Computed mutation notes for a nanobody against an actinomycete small CPxCG-related zinc finger protein

The target is a small CPxCG-related zinc finger protein from Actinomycetes; the sequence may be one domain of it.

Target sequence: MGEDWRLTGQEASLVGRPLRLARWVPYRPGWDHDHCEFCWAEISDDETSHADFSEAWVTADDNRTWVCPACFDDFRGRFGWTIVT
Starting nanobody, like the target numbered sequentially along the chain shown: EVQLVESGGGLVQAGGSLRLSCAASGRTFDITDDGWFRQAPGKERTFVARIVVSTGETYYADSVKGRFTISRDNAKNTVYLQMNSLKPEDTAIYYCAAKVDDPDARYPPYWGQGTQVTVSS

Co-folded model of the target and the binder:
């Protein structure tokens, strides 16, 4: 119906996932940023001048996939995300 | 890692056309999506176009629909943006980006350096 460039049909693995709001931290040493899975905005710590966000939602089960606050609000209903604290 | 290099930018009169190219090198077999974004002076970077490699499906910002076309040459790992009927408001630095599906990748998507497009009235 309405086309949203952030949704391509490649996001099935995110359905029903647990997400937690977190300050960005490196996944492992040498990892200096991530991107929102949907809009590709940069998520990194406050110390970088290029971060779009320093706090965002991350998949709580593996800490691998990040979703920015705007995309979280837009898509939480569609994906049925659960909030973990 | 994937490296992206944009080319084809320049100065063009309103109503004119340009074709941007973005050549990918490195571990390109994992690229799942290519995209074009643009940033005008003093503005946030905004979406222009996206192509899904596996299906060929394309997506466009409303402001460029019908004027811009994204395409991909899979053999060359090169993505193109054909820009027709250019307007002064299309003036920006254009960036290409590539999303990869590689669990060992550092931080996808990868971004190019940008190429300037200036549309004069």
């Amino acid at each position: 119906m309405g086309e949203d460039w952030r949704l391509t049909g490649q996001e099935a693995s995110l359905v029903g996932r647990p997400l937690r709001l977190a300050r960005w931290v490196p996944y492992r040493p040498g990892w200096d940023h991530d991107h929102c899975e949907f809009c590709w905005a940069e998520i990194s710590d406050d110390e970088t001048s290029h971060a779009d966000f320093s706090e965002a939602w991350v998949t709580a089960d593996d800490n691998r996939t990040w979703v920015c606050p705007a995309c979280f609000d837009d898509f939480r209903g569609r994906f049925g995300w659960t909030i973990v604290t | 890692e994937v490296q992206l290099v944009e080319s084809g930018g320049g100065l063009v009169q309103a109503g004119g056309s340009l074709r941007l190219s973005c050549a990918a090198s490195g571990r390109t077999f994992d690229i799942t999506d290519d995209g074009w974004f643009r940033q005008a002076p003093g503005k946030e970077r905004t979406f222009v176009a996206r192509i899904v490699v596996s299906t060929g499906e394309t997506y466009y910002a409303d402001s460029v629909k019908g004027r811009f076309t994204i395409s991909r040459d899979n053999a060359k790992n090169t993505v193109y943006l054909q820009m027709n009927s250019l307007k002064p408001e299309d003036t920006a630095i254009y960036y290409c980006a590539a999303k990869v599906d590689d669990p060992d990748a550092r931080y996808p998507p990868y971004w190019g350096q940008g190429t300037q497009v200036t549309v004069s009235s």

Every structure here is a prediction, and every binding outcome is judged from the modelled interface, not from an experiment.

Step 1 combines Asp33Thr + Arg50Lys + Pro103Leu + Pro109Leu. In the starting design, Asp33 in CDR1 hydrogen-bonds to target Gln10 and lies against Trp40. Arg50 in CDR2 hydrogen-bonds to the backbone of Trp5 and touches Thr8 and Trp40. In CDR3, the backbone of Pro103 hydrogen-bonds to Arg64, while Pro109 rests on His35 and Trp40. The set is predicted to be strongly damaging, so the starting design remains the working design. Thr33, Lys50 and Leu109 largely keep the old contacts, and only the Pro103 bond to Arg64 is lost. These contacts do not account for so large a drop.

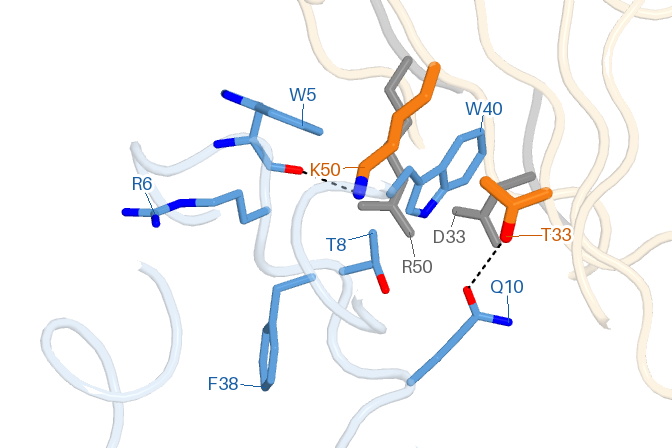
Close-up of Arg50Lys and Asp33Thr, with the old side chains gray, the new ones orange and target residues including Trp5, Gln10 and Trp40 blue. The close-ups each come from a single predicted structure, whose polar contacts are dashed; a bond that most other predictions lack is treated as absent in the text.

Step 2 tests Thr32Ser + Asp33Ile + Tyr59Ala + Arg106Lys. Besides Asp33, described above, the set alters Tyr59 in CDR2, which lies on target Trp5 and Thr8, and two residues with only marginal contacts: Thr32 near Gln10, and Arg106 near Gly30 and Trp31. The variant is predicted to bind more weakly, and the working design is unchanged. Ile33 loses the hydrogen bond to Gln10, and Ala59 still reaches Trp5 and Thr8. Alanine probably covers them less well than the larger, aromatic tyrosine.

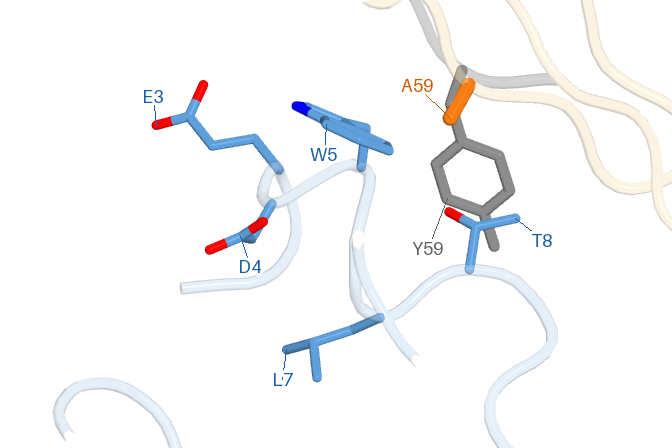
Close-up of Tyr59Ala near target residues Trp5, Leu7 and Thr8.

Step 3 brings together Asp33Asn + Tyr59Lys + Tyr107Trp. Tyr107, in CDR3, lies against target Asp32 and His33; the other two residues hold the Gln10, Trp40, Trp5 and Thr8 contacts already noted. This combination is predicted to be severely damaging and is not carried forward. The model gives no dependable placement for the new side chains. One likely contributor is Tyr59Lys, which trades an aromatic ring beside Trp5 for a flexible, charged chain.

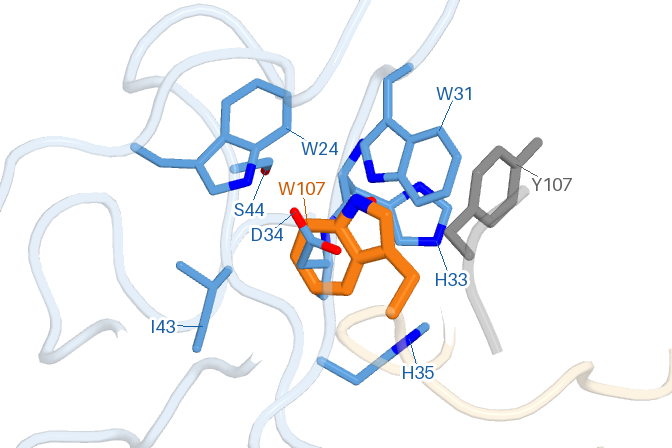
Close-up of Tyr107Trp, the variant laid onto the earlier design's pose, with target residues Trp31, His33 and His35.

Step 4 makes Asp33Arg + Arg50Tyr + Pro109Ala, changing three residues that all touch target Trp40 in the working design. Arg50 also bonds to the backbone of Trp5, and Pro109 also meets His35. Predicted binding falls sharply, and the mutations are dropped. No new contact can be read with confidence. The smaller alanine may leave His35 and Trp40 less well covered, though the three changes cannot be separated.

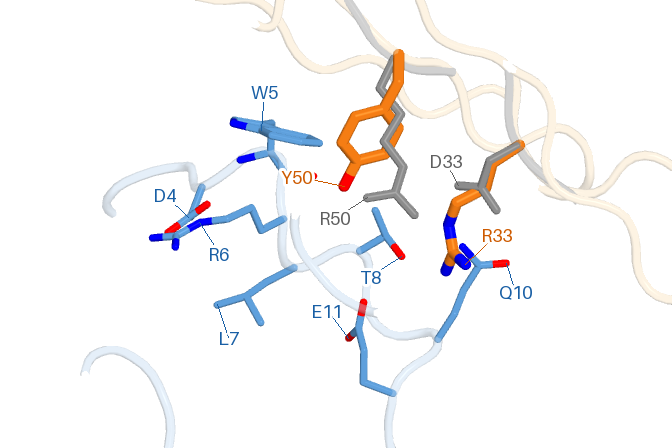
Close-up of Arg50Tyr and Asp33Arg, the variant laid onto the earlier design's pose, with target residues Trp5, Thr8 and Gln10.

Step 5 pairs two CDR1 mutations with one in CDR3: Asp33Glu + Gly35Pro + Tyr107Arg. Gly35 makes only slight contact with target Trp40, whereas Asp33 bonds to Gln10 and Tyr107 covers Asp32 and His33. The variant is predicted to be much the weaker binder, so the working design stays. Its interface is not reliably placed. Proline restricts the backbone far more than glycine does, which could disturb CDR1.

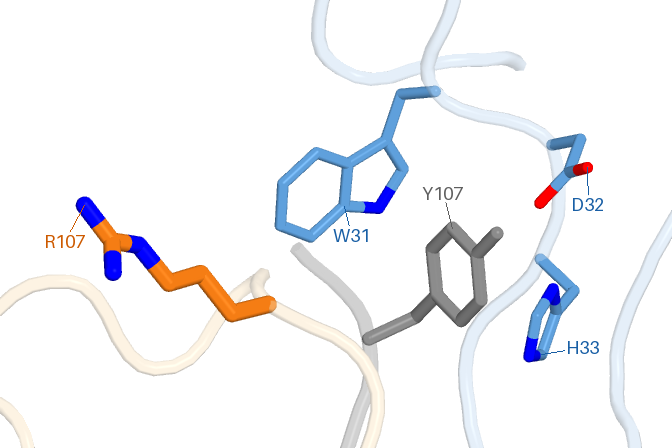
Close-up of Tyr107Arg with target residues Trp31, Asp32 and His33.

Step 6 introduces Gly35Asp + Lys99Arg + Pro103Arg. Lys99, in CDR3, forms a salt bridge with target Glu37, hydrogen-bonds to that residue's backbone and lies on Trp40. Gly35 sits near the same tryptophan, and the backbone of Pro103 bonds to Arg64. Together the mutations are predicted to be highly damaging and are set aside. The new contacts remain unresolved. Lys99Arg preserves the positive charge, so a more plausible problem is the bulk and charge that Gly35Asp adds beside Trp40.

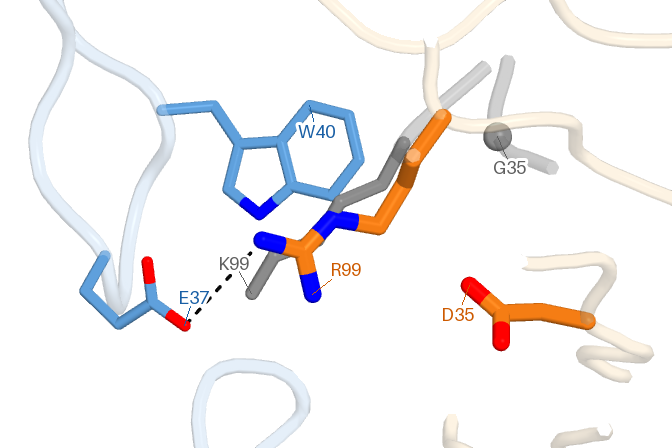
Close-up of Lys99Arg and Gly35Asp with target residues Glu37 and Trp40.

Step 7 applies Gly35Ala + Arg50Phe + Asp104Ile + Ala105Pro. Arg50 is the main contact residue of the four, through the Trp5 backbone, Thr8 and Trp40. Gly35, Asp104 and Ala105 only skim Trp40, Arg28 and Trp31 respectively. A large loss of binding is predicted, leaving the working design as it was. The pose is too uncertain to show what replaces the old contacts. Phenylalanine's side chain cannot hydrogen-bond to the Trp5 backbone as arginine's does, which may contribute.

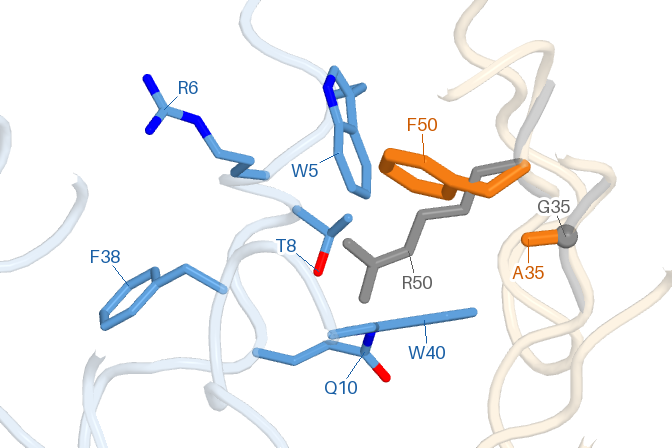
Close-up of Arg50Phe and Gly35Ala, the variant laid onto the earlier design's pose, with target residues Trp5, Thr8 and Trp40.

Step 8 consists of Tyr59Asp + Asp104Tyr + Tyr107Leu. Tyr59 covers target Trp5 and Thr8, Asp104 lies at the edge of Arg28, and Tyr107 meets Asp32 and His33. The trio is predicted to bind far more weakly and is rejected. No trustworthy set of new contacts emerges. At position 59, a small acidic side chain is a poor substitute for an aromatic ring next to Trp5, a probable part of the loss.

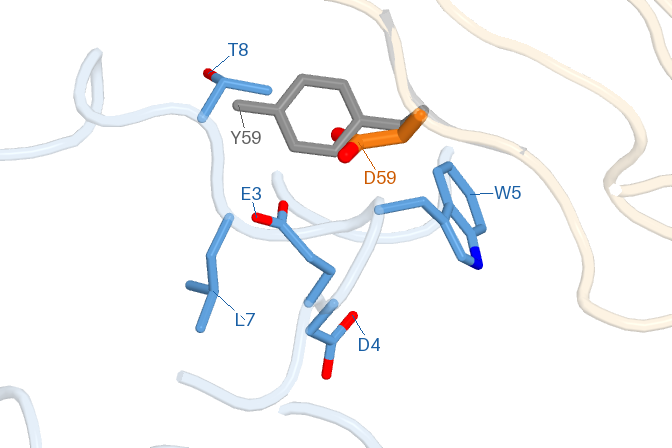
Close-up of Tyr59Asp, the variant laid onto the earlier design's pose, with target residues Trp5, Leu7 and Thr8.

Step 9 rewrites part of CDR3 with Asp101Leu + Tyr107Phe + Pro108Phe + Pro109Leu. Asp101 has no steady target contact. Tyr107 lies on Asp32 and His33, the backbone of Pro108 bonds to His35, and Pro109 covers His35 and Trp40. The set is predicted to be advantageous and becomes the working design. Phe108 now rests on Trp31, Leu109 keeps His35 and Trp40, and Phe107 only grazes Glu37. Elsewhere, unmutated Arg106 reaches Tyr27. The gain may come partly from the new aromatic contact with Trp31, but the four mutations are not tested apart.

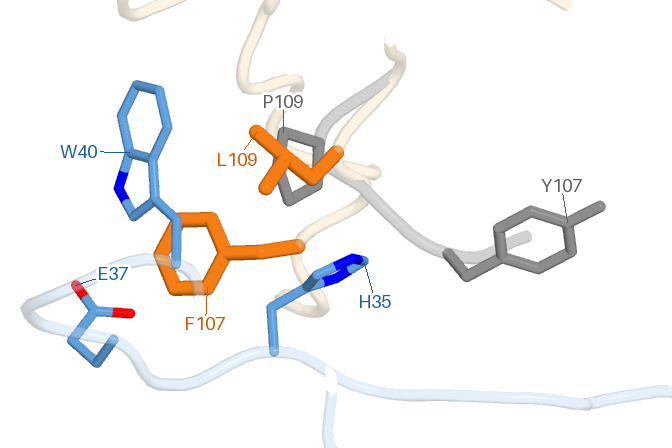
Close-up of Tyr107Phe and Pro109Leu, the old binder laid onto the new pose, with target residues His35, Glu37 and Trp40.

Step 10 alters the new working design by Asp34Leu + Tyr59Lys + Leu109Gly. Asp34 in CDR1 lightly touches target Trp40, Tyr59 covers Trp5 and Thr8, and Leu109 lies on His35 and Trp40. The result is predicted to be strongly damaging, and the step 9 design is kept. The model does not settle on new contacts. Glycine has no side chain with which to replace leucine's nonpolar contact, a likely cost.

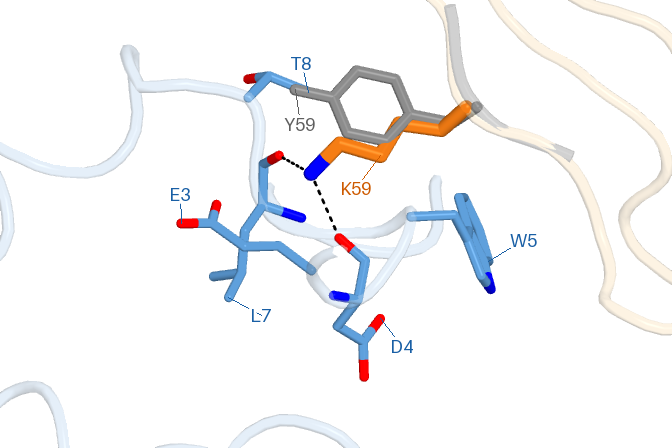
Close-up of Tyr59Lys with target residues Trp5, Leu7 and Thr8.

Step 11 tries Phe29Ser + Lys99Arg + Asp102Glu. Neither Phe29 in CDR1 nor Asp102 in CDR3 has a steady target contact, while Lys99 holds its salt bridge with Glu37 and lies on Trp40. The variant is predicted to bind more tightly and replaces the working design. Arg99 preserves both contacts, Glu102 now lies against Trp31, and unmutated Asp104 gains a hydrogen bond to Tyr27. Glutamate's extra length may help it reach Trp31, though the source of the gain is not isolated.

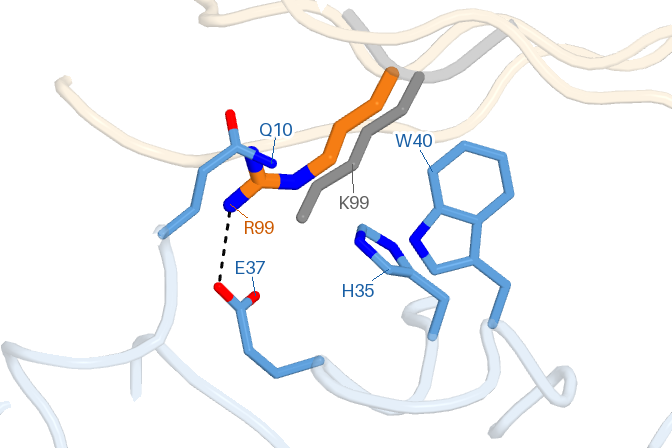
Close-up of Lys99Arg with target residues Gln10, His35, Glu37 and Trp40.

Step 12 mutates four contact residues: Arg50Lys + Glu102Leu + Asp104Tyr + Leu109Asp. Arg50 touches target Thr8 and Trp40, and Glu102 touches Trp31. Asp104 bonds to Tyr27, forms a salt bridge with Arg28 and makes a backbone hydrogen bond to Arg64. Leu109 covers His35 and Trp40, and its backbone bonds to His33. Predicted binding drops heavily, so these changes are discarded. Lys50 bonds to the Trp5 backbone and Asp109 stays on His35 and Trp40, but Tyr104 only brushes Arg64. Losing the acid that pairs with Arg28 is one plausible cause.

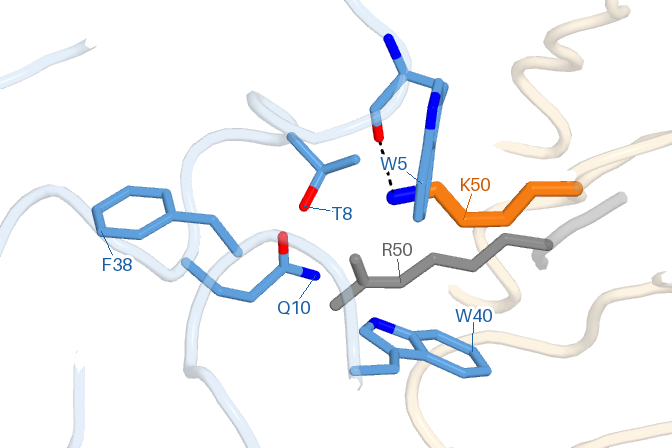
Close-up of Arg50Lys with target residues Trp5, Thr8 and Trp40.

Step 13 contains Asp33Gly + Val52Ile + Ala105Gly. Asp33 hydrogen-bonds to target Gln10 and lies on Trp40, Val52 in CDR2 covers Thr8 and Gln10, and Ala105 only skirts Arg64. The trio is predicted to be advantageous and is adopted as the working design. Gly33 barely meets Gln10 and Trp40, yet the backbone of neighboring Thr32 now bonds to Gln10. Ile52 keeps its contacts, and Arg50 regains its bond to the Trp5 backbone. Isoleucine's slightly larger nonpolar surface may help, but its share is unknown.

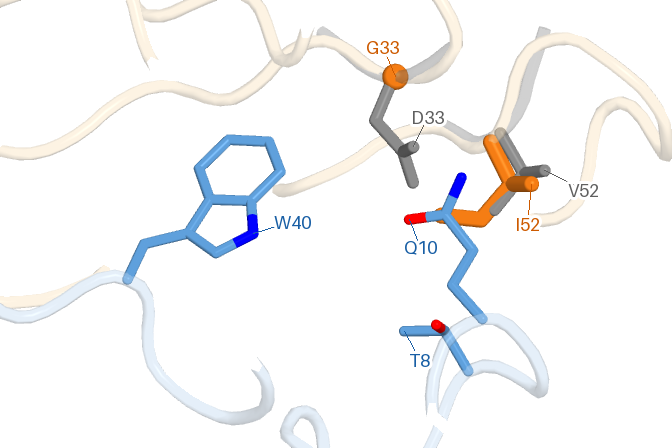
Close-up of Val52Ile and Asp33Gly with target residues Thr8, Gln10 and Trp40.

Step 14 joins Thr32Pro + Ile52Leu + Arg106Gln. The backbone of Thr32 bonds to target Gln10, and Ile52 covers Thr8 and Gln10. Arg106 lies on Tyr27, Trp31 and Arg64 and hydrogen-bonds to the backbone of Asn63. The combination is predicted to be severely damaging, and the step 13 design stands. Its contacts cannot be assigned reliably. Proline's restricted backbone may upset the Thr32 contact with Gln10.

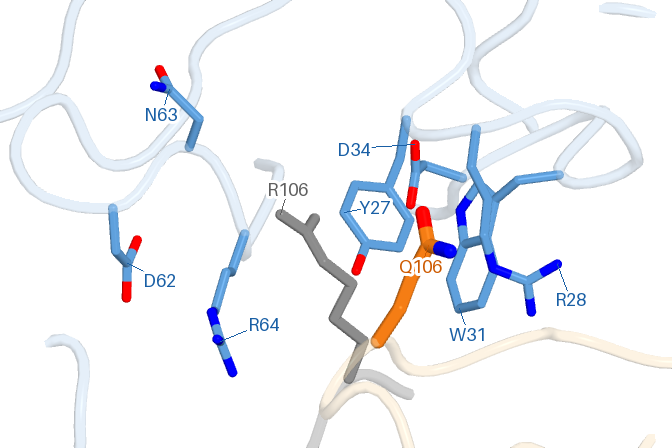
Close-up of Arg106Gln, the variant laid onto the earlier design's pose, with target residues Tyr27, Trp31, Asn63 and Arg64.

Step 15 makes Gly33Glu + Gly35Asn + Arg50Leu + Phe107Lys. The two glycines only graze target Trp40, with Gly33 also near Gln10. Arg50 bonds to the backbones of Trp5 and Phe38 and lies on Trp5 and Trp40; Phe107 brushes Trp31 and His35. The variant is predicted to be far weaker and goes no further. Glu33 and Asn35 press on Trp40, and Lys107 forms a salt bridge with Glu37, but Leu50 keeps only Thr8. Leucine cannot replace arginine's hydrogen bonds, a likely part of the loss.

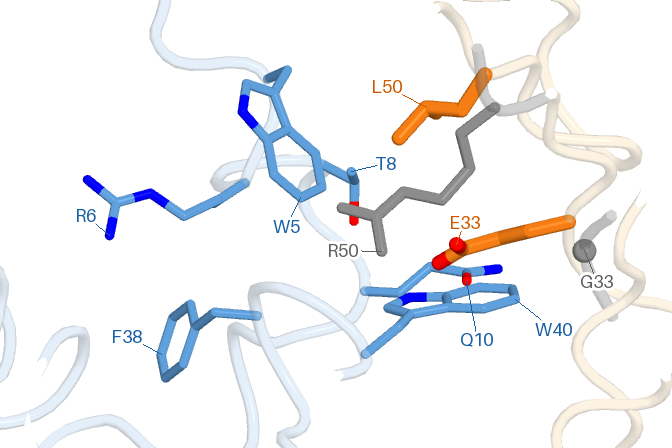
Close-up of Arg50Leu and Gly33Glu with target residues Trp5, Thr8, Gln10 and Trp40.

Step 16 groups Thr32Asn + Arg50Met + Glu57His + Arg99Ala. Thr32 and Arg50 make the backbone-mediated and side-chain bonds just described, and Glu57 in CDR2 lightly touches target Thr8. Arg99 forms a salt bridge with Glu37 and lies on Gln10 and Trp40. A steep loss is predicted, and the working design is retained. The new arrangement is unclear. Alanine removes the positive charge facing Glu37, which probably matters.

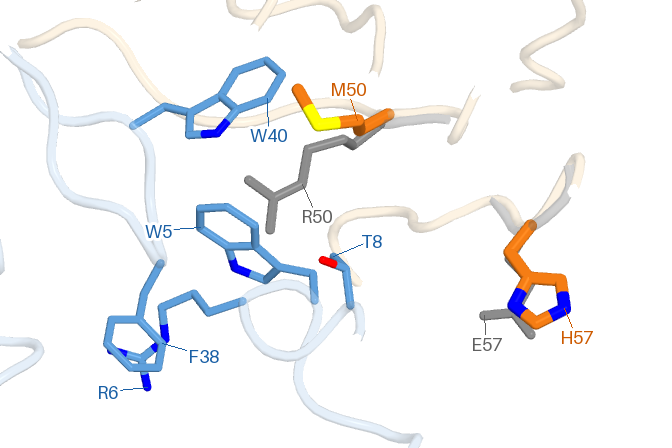
Close-up of Arg50Met and Glu57His, the variant laid onto the earlier design's pose, with target residues Trp5, Thr8 and Trp40.

Step 17 features Arg50Gly + Tyr59Glu + Leu109Ile. These residues hold, in turn, the Trp5 and Phe38 backbones with Trp40; Trp5 with Thr8; and His35 with Trp40, where Leu109 adds its backbone bond to His33. The set is predicted to be strongly damaging and is not kept. No new contacts are dependable. Leu109Ile is a mild change in chemistry, so the loss of arginine's entire side chain at position 50 is a likelier contributor.

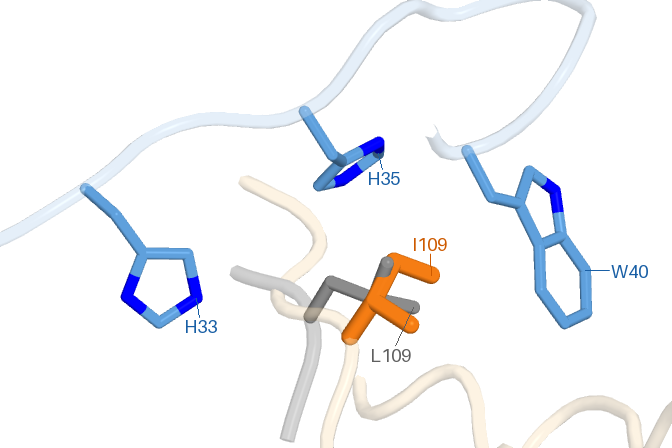
Close-up of Leu109Ile with target residues His33, His35 and Trp40.

Step 18 tests Glu57Asp + Phe108Glu + Leu109Lys. Glu57 lightly touches target Thr8, Phe108 lies on Trp31 and His33, and Leu109 covers His35 and Trp40. Predicted binding is much weaker, so the working design is again unchanged. The replacement contacts are not resolved. Putting charged side chains where Phe108 and Leu109 make nonpolar contacts is a probable cause.

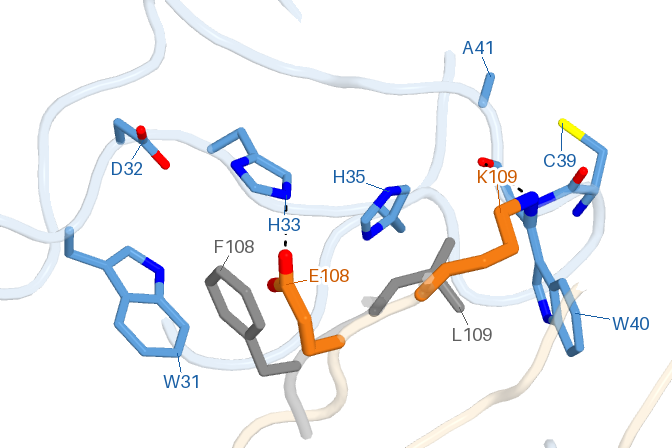
Close-up of Leu109Lys and Phe108Glu with target residues Trp31, His33, His35 and Trp40.

The best design overall is the one adopted at step 13, predicted to bind far more tightly than the starting nanobody.

Final nanobody sequence: EVQLVESGGGLVQAGGSLRLSCAASGRTSDITGDGWFRQAPGKERTFVARIIVSTGETYYADSVKGRFTISRDNAKNTVYLQMNSLKPEDTAIYYCAARVLEPDGRFFLYWGQGTQVTVSS

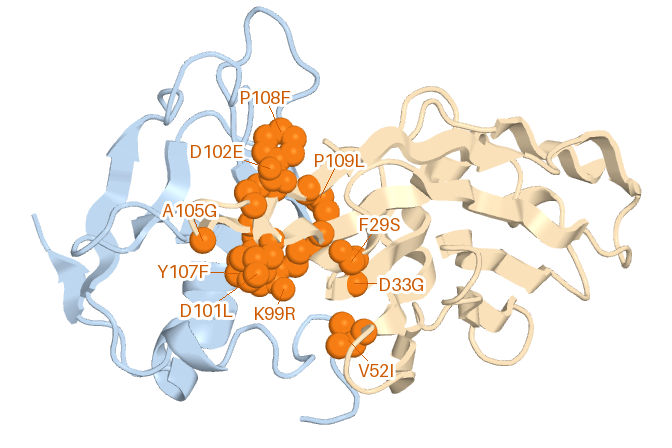
The whole final complex, with the target pale blue, the binder pale orange and side chains that differ from the start shown as orange spheres.

Taken together, the predictions favor a binder that covers target Trp5, Trp31 and Trp40 and places charge selectively. Position 59 favors tyrosine against Trp5 and Thr8: alanine, lysine, aspartate and glutamate all appear only in weaker sets. Position 50 favors arginine, which can bond to the target backbone; even lysine, which keeps some of those contacts, never appears in an improved set. Position 99 needs a positive charge for Glu37. Arginine serves in the best design, although it also appears in one failed combination.

In the rest of CDR3, the predictions favor phenylalanine at 108 against Trp31 and leucine at 109 against His35 and Trp40, though leucine at 109 also occurs in a failed set. Aspartate at 104, near Tyr27 and Arg28, and arginine at 106 are best left alone. In CDR1, glycine is accepted at 33 and is the safer choice at 35, where proline, aspartate, alanine and asparagine all accompany losses. Isoleucine at 52 suits Thr8 and Gln10. What to avoid is charge at 59, 108 or 109, and loss of the positive charge at 50 or 99. Because mutations were always combined, each of these preferences is a lead, not an isolated effect.